Designing a nanobody against a bacterial minor capsid protein

The target is a minor capsid protein from bacteria, or possibly one domain of it: MAKPMRRSLLIHTVEYLEYKGEDDSWGGSDNYAEPVKLERVRIEPKKTFVSNGNGDSVVMQTLLFHDAVHSTPITFKEKSKVIFNGKEMTVSKVSDFYDRSRLHHVEVALV

The starting nanobody, numbered sequentially along its chain like the target, is: QVQLQESGGGLVQAGGSLRLSCAASGTISLILKAGWYRQAPGKERELVASILLLTTTNYADSVKGRFTISRDNAKNTVYLQMNSLKPEDTAVYYCAVKAYLSSRYGGPPPYWGQGTQVTVSS

In silico complex, binder last:
Amino acid sequence: MAKPMRRSLLIHTVEYLEYKGEDDSWGGSDNYAEPVKLERVRIEPKKTFVSNGNGDSVVMQTLLFHDAVHSTPITFKEKSKVIFNGKEMTVSKVSDFYDRSRLHHVEVALV
Amino acid sequence: QVQLQESGGGLVQAGGSLRLSCAASGTISLILKAGWYRQAPGKERELVASILLLTTTNYADSVKGRFTISRDNAKNTVYLQMNSLKPEDTAVYYCAVKAYLSSRYGGPPPYWGQGTQVTVSS
Repeated sequence: MAKPMRRSLLIHTVEYLEYKGEDDSWGGSDNYAEPVKLERVRIEPKKTFVSNGNGDSVVMQTLLFHDAVHSTPITFKEKSKVIFNGKEMTVSKVSDFYDRSRLHHVEVALV
Repeated sequence: QVQLQESGGGLVQAGGSLRLSCAASGTISLILKAGWYRQAPGKERELVASILLLTTTNYADSVKGRFTISRDNAKNTVYLQMNSLKPEDTAVYYCAVKAYLSSRYGGPPPYWGQGTQVTVSS
């Protein structure tokens, strides 16, 4: 069984607003749940290569790491919002990582 | 619950500028979305500009490049900077705010201000 992510790496707190679908009553804006604090997560930049047939491009992407044992329990949903240090980001991808049959951690791509 | 106070309207010559303010008061945990609508006599109310959370903005085509919406979270205040004003911008401008006061499924209804008159003369 793989160990949980070390708590010493899980030093960030973010606000998370779950996506609740579209709301046309206001000119087509999306709707979100009230913010919740997610404690003991980790925010990191990550280089991502994008190939276009002529060469690779590097795109900087923000990742949120959520440990199944230590982090504030939550289920992430695409299109949700994350606010960290006054910066608003959108959940673009949620990747679950399992150890055998148990969720070990979640990686959340933010744009 | 939420009270909106608009200010900054008035009379201005074409080509001029105005800055509208909308101060929100009450027990507010988060302003999720804020916007400015306008209604000219004999016309339907139309969206002018909106801001979702901190940075996601939307503008009517007729005001793009001339109007800028912004917000100051510390003051719970939303602004509309209106530049290069035209007579066709003449209308009553309404502030609208979607704000959380407590946890709620499905999101909060919008709150509306009483409006402020903007008149652009030739």

All structures and binding effects here are computed rather than measured, so they may be mistaken.

The starting nanobody is the first template, the best design so far, on which each mutant is built. What happens with L32W+L53K+L54N, one replacement in its CDR1 and two in CDR2?

Prediction: The mutant ranks worse and is set aside. It trades three leucines for a bulky aromatic, a positive charge and an amide. Neither template nor mutant can be placed reliably on the target, so there are no contacts to explain the difference.

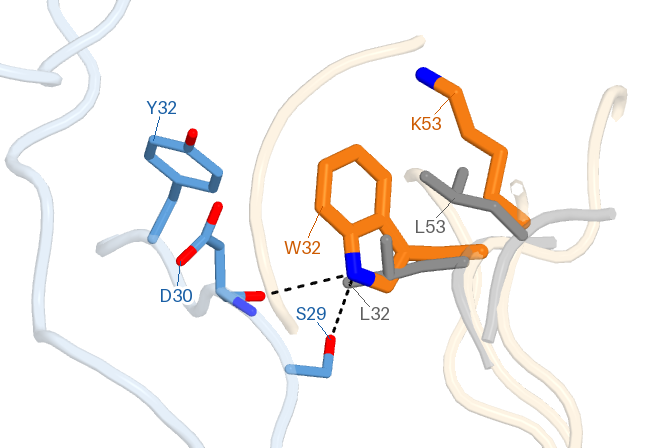
Binder replacements L53K and L32W near target S29, D30 and Y32, with the old binder laid onto the new pose, old side chains gray, new ones orange and target residues blue. Each close-up shows one of several predicted models, with close polar atoms joined by dashes; the text counts only contacts that most of the models share.

How does the template respond to L52F+K98N+P110E, in CDR2 and CDR3?

Prediction: Predicted binding is weaker, and the template stays. Position 52 gains a ring, while losing lysine and adding glutamate makes CDR3 more negative. With the pose uncertain, the loss cannot be traced to either change.

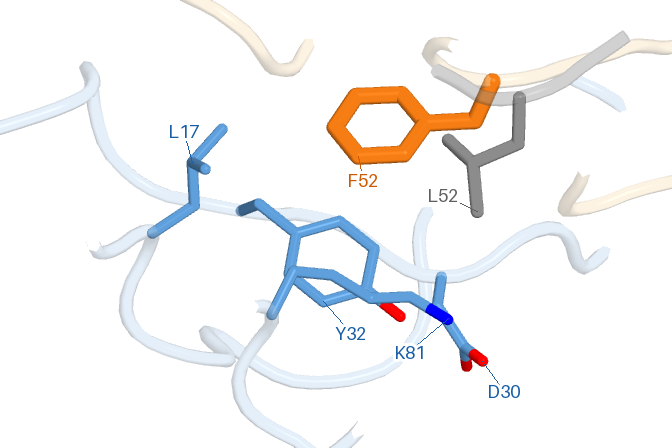
Binder L52F with target L17, D30, Y32 and K81.

What does L53P+S102N+P110G do by adding a proline to CDR2 and removing one from CDR3?

Prediction: Predicted affinity decreases. Proline restricts a backbone and glycine frees it, so both loops might change shape, but no dependable model of the complex shows this. The replacements are dropped.

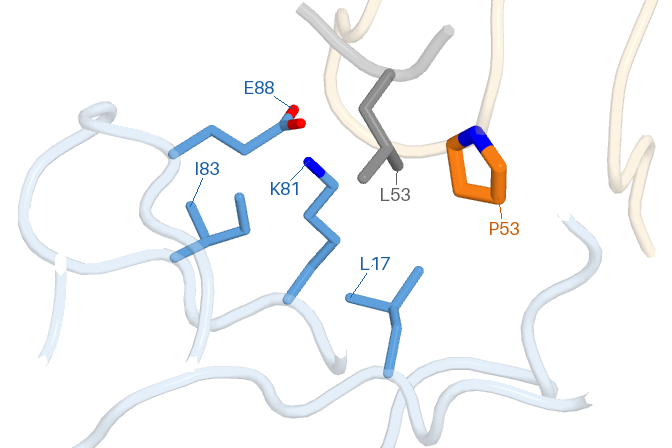
Binder L53P with target L17, K81, I83 and E88.

Does L52D+G107L+P110F help or hurt?

Prediction: This mutant is predicted to bind worse and is not kept. An acid replaces a hydrophobic side chain in CDR2, and CDR3 exchanges a glycine and a proline for large nonpolar residues. Where these would meet the target is unresolved.

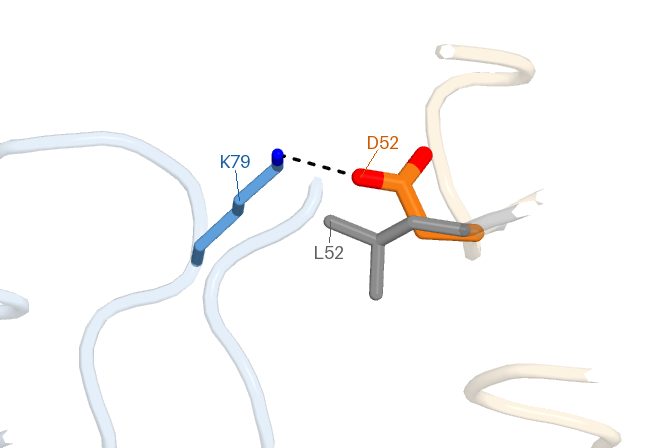
Binder L52D with target K79, the old binder laid onto the new pose.

What if only CDR2 changes, through L52A+L53N?

Prediction: The pair ranks worse, leaving the template as it is. Both replacements remove hydrophobic surface, which may be the cost, although no trustworthy contacts support that reading.

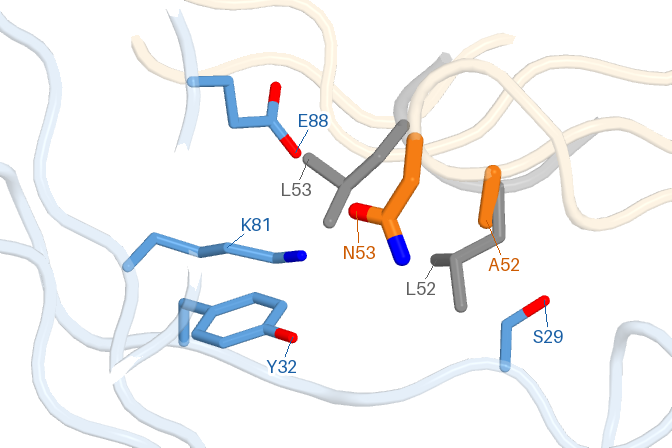
Binder L53N and L52A with target S29, Y32, K81 and E88.

How does A34E+L52K+K98H fare, with a replacement in each CDR?

Prediction: Its predicted binding is weaker, so it is discarded. Charges appear at binder positions 34 and 52, and a mostly neutral histidine replaces the lysine at 98. The binding position is too uncertain to tell whether the new charges find partners.

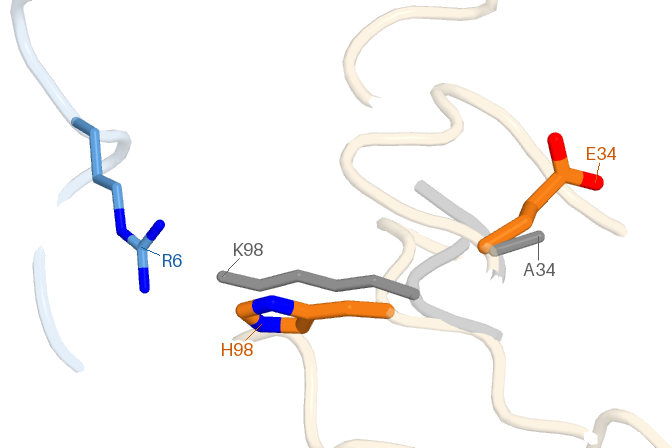
Binder K98H and A34E with target R6, the old binder laid onto the new pose.

What follows from L53Y+R104Q?

Prediction: Predicted affinity decreases, and neither replacement is retained. Tyrosine brings a ring and a hydroxyl to CDR2, while glutamine removes a positive charge from CDR3. No reliable interface emerges to separate their effects.

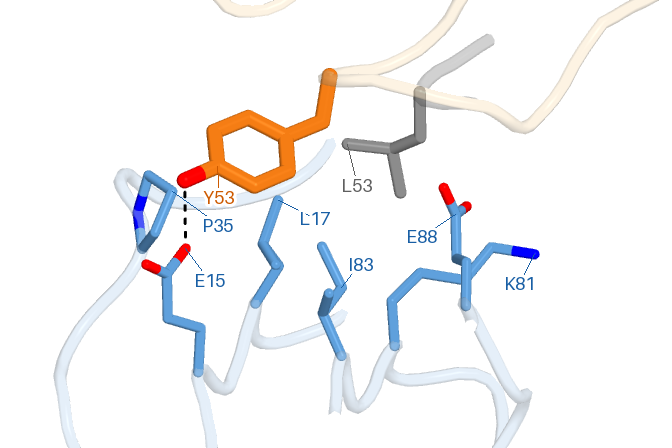
Binder L53Y with target E15, L17, P35, K81, I83 and E88.

Where does T56I+Y100R+Y105F rank against the template?

Prediction: It ranks worse and is dropped. Binder positions 56 and 105 lose their hydroxyls, and position 100 swaps an aromatic ring for a positive charge. Lost hydrogen bonds or packing could be responsible, but the unsettled pose leaves that a guess.

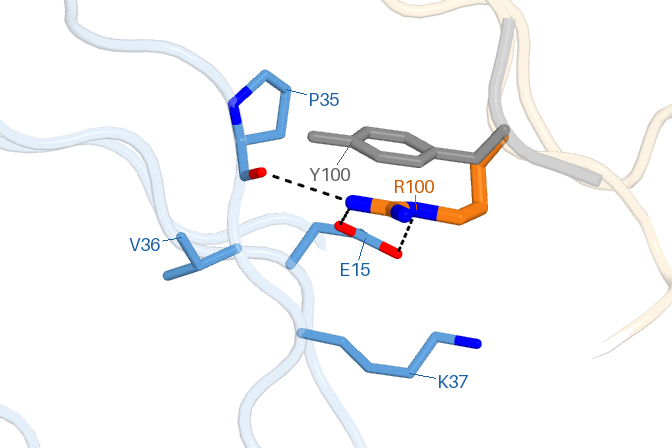
Binder Y100R with target E15, P35, V36 and K37, the old binder laid onto the new pose.

What is the effect of S29T+L32V+L52Q?

Prediction: The nanobody is predicted to bind worse, so the template stands. CDR1 receives two beta-branched residues, which limit backbone freedom, and position 52 in CDR2 becomes polar. Their partners on the target cannot be identified.

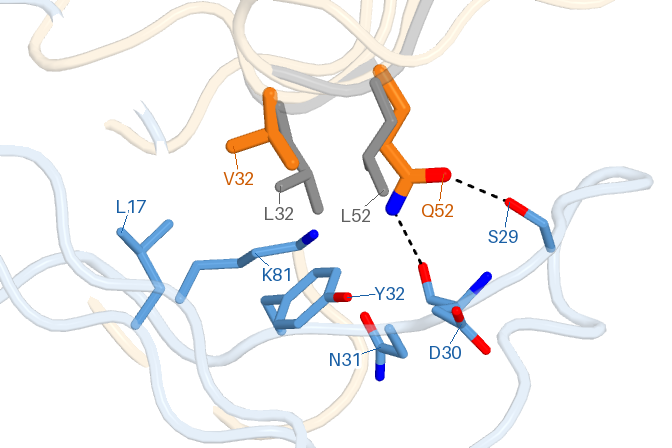
Binder L52Q and L32V with target L17, S29, D30, N31, Y32 and K81.

What happens when A96L+S102H enlarges two small CDR3 side chains?

Prediction: Predicted binding is about the same, and the template is retained. The extra bulk brings no net penalty, but it does not give the nanobody a well-defined site either.

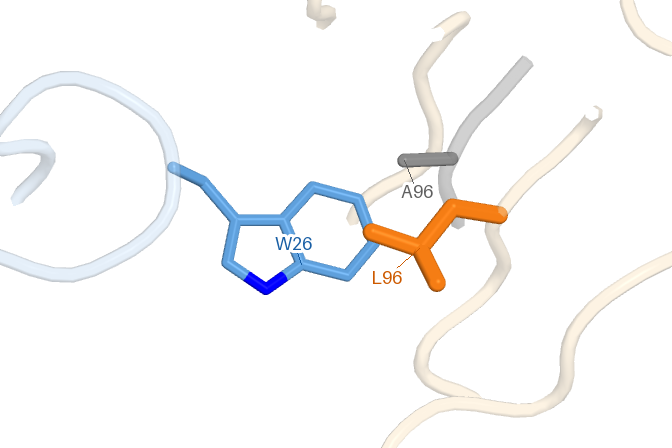
Binder A96L with target W26.

How does T55K+G106A compare?

Prediction: It ranks worse and goes no further. A long, charged lysine replaces a short hydroxyl-bearing residue in CDR2, and alanine makes CDR3 a little less flexible. The modelled complexes are too doubtful to show which matters.

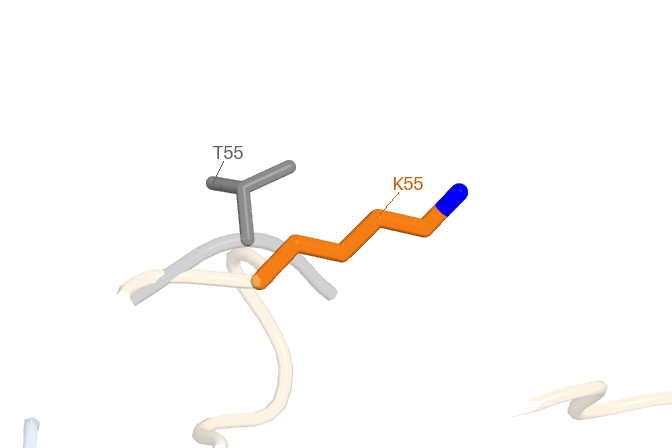
Binder T55K, with the old binder laid onto the new pose and no target residue close enough to draw.

Which way does G35N+L54R+Y100M move predicted affinity?

Prediction: It decreases, and the mutant is rejected. A side chain appears at the end of CDR1, a CDR2 leucine becomes charged, and CDR3 loses a ring. Again there are no firm contacts to compare.

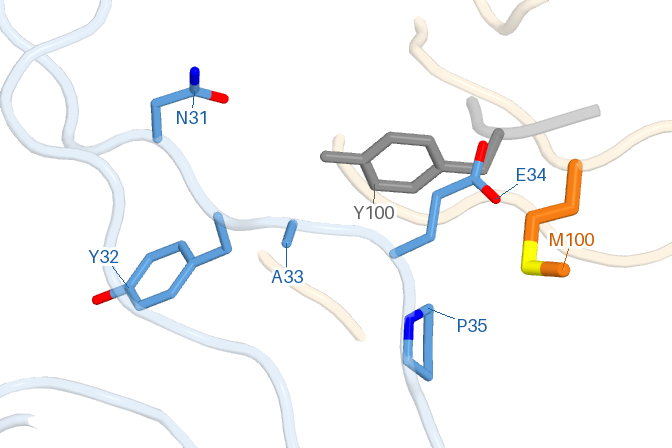
Binder Y100M with target N31, Y32, A33, E34 and P35.

What about replacing neighboring CDR3 serines with S102R+S103G?

Prediction: The ranking hardly moves, so the template stays. Added charge and flexibility leave the pose unresolved. Together with A96L+S102H, this suggests that binder position 102 tolerates larger side chains, at least in this template.

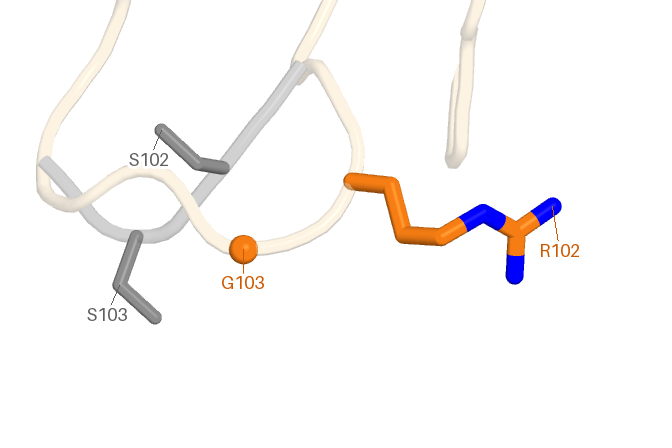
Binder S103G and S102R, with the old binder laid onto the new pose and no target residue close enough to draw.

What does S29T+G35P+L52R do?

Prediction: Predicted binding is weaker, and nothing carries forward. Proline at binder position 35 removes a backbone hydrogen-bond donor and could disturb the fold, while arginine puts a charge at 52. Neither idea can be checked without a credible pose.

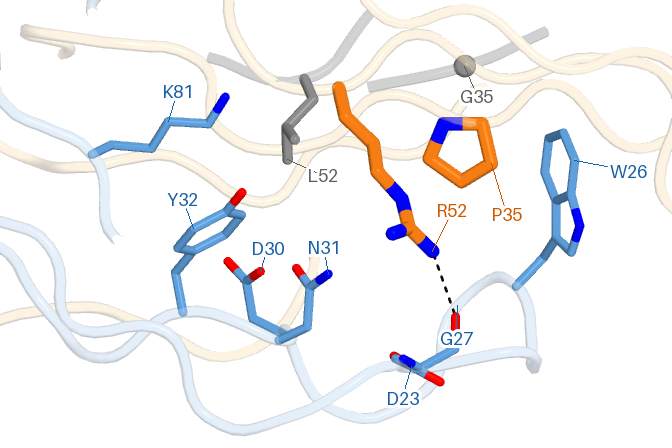
Binder L52R and G35P with target D23, W26, G27, D30, N31, Y32 and K81.

What comes of trimming two side chains with L32V+T56A?

Prediction: The trimmed nanobody ranks worse and is set aside, its placement still uncertain. Every mutant so far that changes binder L32 or T56 loses ground, but always alongside another replacement, so neither position can be singled out.

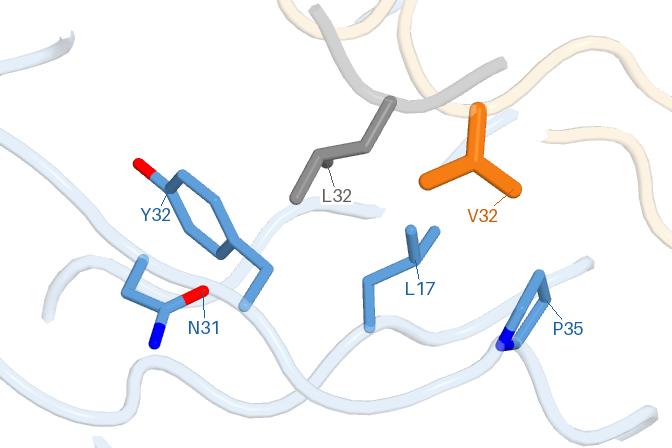
Binder L32V with target L17, N31, Y32 and P35.

How does G35T+K98R perform?

Prediction: It is predicted to bind worse, and the starting sequence remains the template. Arginine preserves the charge at binder position 98, so this loss is not a matter of net charge. Added bulk might be involved, though no dependable contacts confirm it.

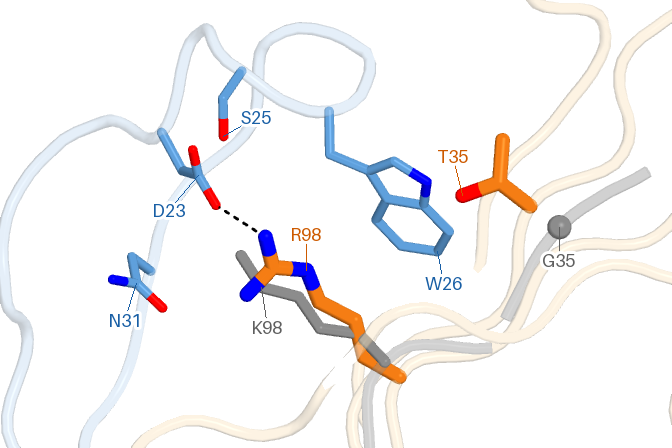
Binder K98R and G35T with target D23, S25, W26 and N31.

What results from L30F+L52F+K98N, one replacement per CDR?

Prediction: Predicted binding is stronger, and this mutant becomes the template. Where the old residues had no assignable partners, there is now a defined interface. Binder F30 rests against target L17 and P35, nonpolar side chains that suit a phenyl ring. Binder F52 lies against target S29, Y32 and K81, where an aromatic neighbor and lysine's long hydrocarbon stem can offer packing surface. Binder N98 both touches and hydrogen-bonds to target W26, a role that suits a compact, neutral amide.

The earlier L52F+K98N+P110E shares two of these replacements yet ranks worse than the start. L30F may be the missing ingredient, or P110E may cancel a benefit. Because the mutants differ at both positions, no single replacement earns the credit.

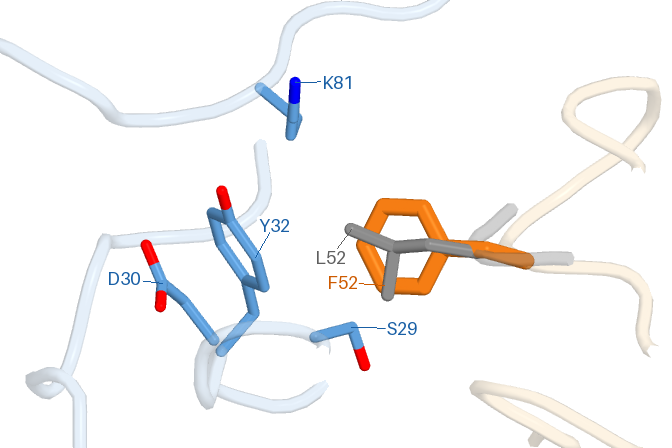
Binder L52F with target S29, D30, Y32 and K81.

On this template, what is the effect of F30I+L53I, in CDR1 and CDR2?

Prediction: Predicted affinity decreases sharply, and the template keeps F30 and L53. Before the change, binder F30 covers target L17 and P35, and binder L53 leans on target K81 and E88. Afterwards the nanobody can no longer be placed with confidence. Isoleucine is hydrophobic too, but it lacks phenylalanine's broad face and branches closer to the backbone than leucine. Shape therefore seems to matter at one or both positions, beyond simple hydrophobicity.

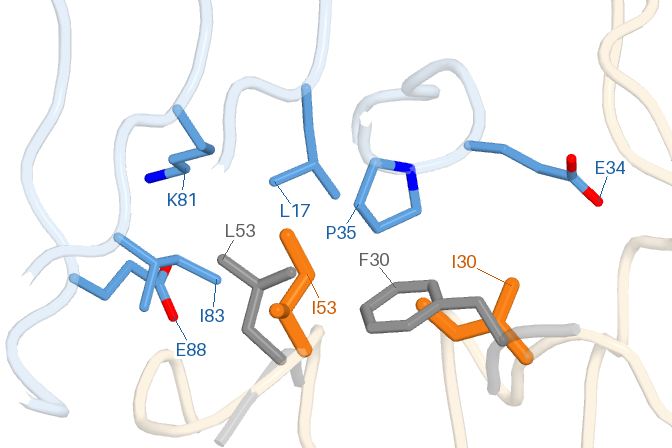
Binder L53I and F30I with target L17, E34, P35, K81, I83 and E88.

What happens when P109Y+P110N replaces two adjacent prolines in CDR3?

Prediction: The mutant ranks far better and becomes the template. Its new side chains do little directly. Binder Y109, like the proline before it, has no consistent contact with the target. Binder N110 only grazes target W26, against which P110 packs in the previous template.

Contacts also shift elsewhere. Binder K33 gives up hydrogen bonds to the backbone of target W26 and to target S29. It instead bonds to the backbones of target S29 and D30 and packs against S29. Binder framework residue Y37 stops packing against target W26. Removing two rigid prolines may let CDR3 relax and the target loop settle differently against the nanobody. That is an inference, and the contacts alone do not account for so large a gain.

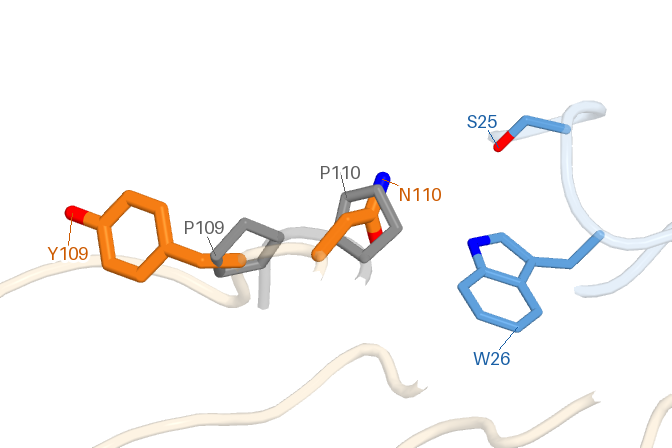
Binder P110N and P109Y with target S25 and W26.

The best design overall carries L30F+L52F+K98N+P109Y+P110N. It ranks far better than the start, with moderate confidence in its modelled interface. Its sequence is: QVQLQESGGGLVQAGGSLRLSCAASGTISFILKAGWYRQAPGKERELVASIFLLTTTNYADSVKGRFTISRDNAKNTVYLQMNSLKPEDTAVYYCAVNAYLSSRYGGPYNYWGQGTQVTVSS

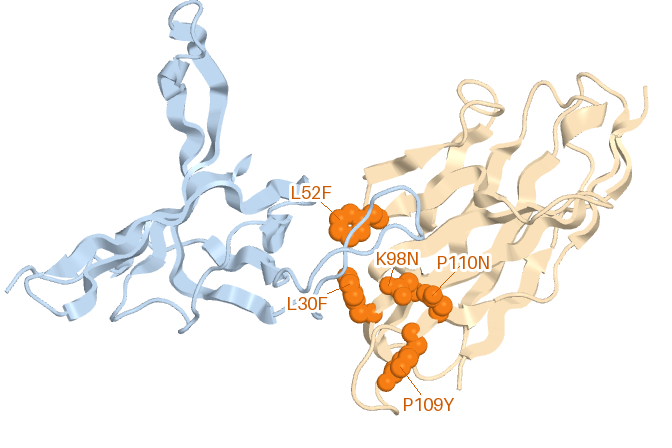
The whole final complex, with the target pale blue, the binder pale orange and side chains that differ from the start shown as orange spheres.

The predictions favor a binder that holds the target loop running from K20 to P35 while covering the neighboring strands. Target W26 is enclosed by binder L47, A96 and N98, with binder S50 hydrogen-bonding to its backbone, so this spot appears to suit nonpolar and small neutral side chains. A positive charge fits at binder position 33, where lysine forms a salt bridge with target D23 and donates hydrogen bonds to the loop's backbone. Binder L32 and Y100 engage target Y32, and Y100 also lies across target A33 and E34.

Toward the strands, the models favor phenylalanine at binder position 30, over target L17 and P35, and at 52, against target Y32 and K81. Leucines at binder positions 53 and 54 cover target K81, I83, G86 and E88. Target E88 also takes hydrogen bonds from binder T55 and T56, suggesting a use for small polar side chains there. Most of these preferences rest on modelled contacts, since no replacement is tried alone.

The predictions argue against isoleucine at binder positions 30 and 53 together, and against restoring the proline pair at 109 and 110. More tentatively, they discourage small, polar or charged residues at 52, replacements of the leucines at 53 and 54, and side chains at G35, all of which appear only in combinations that rank worse.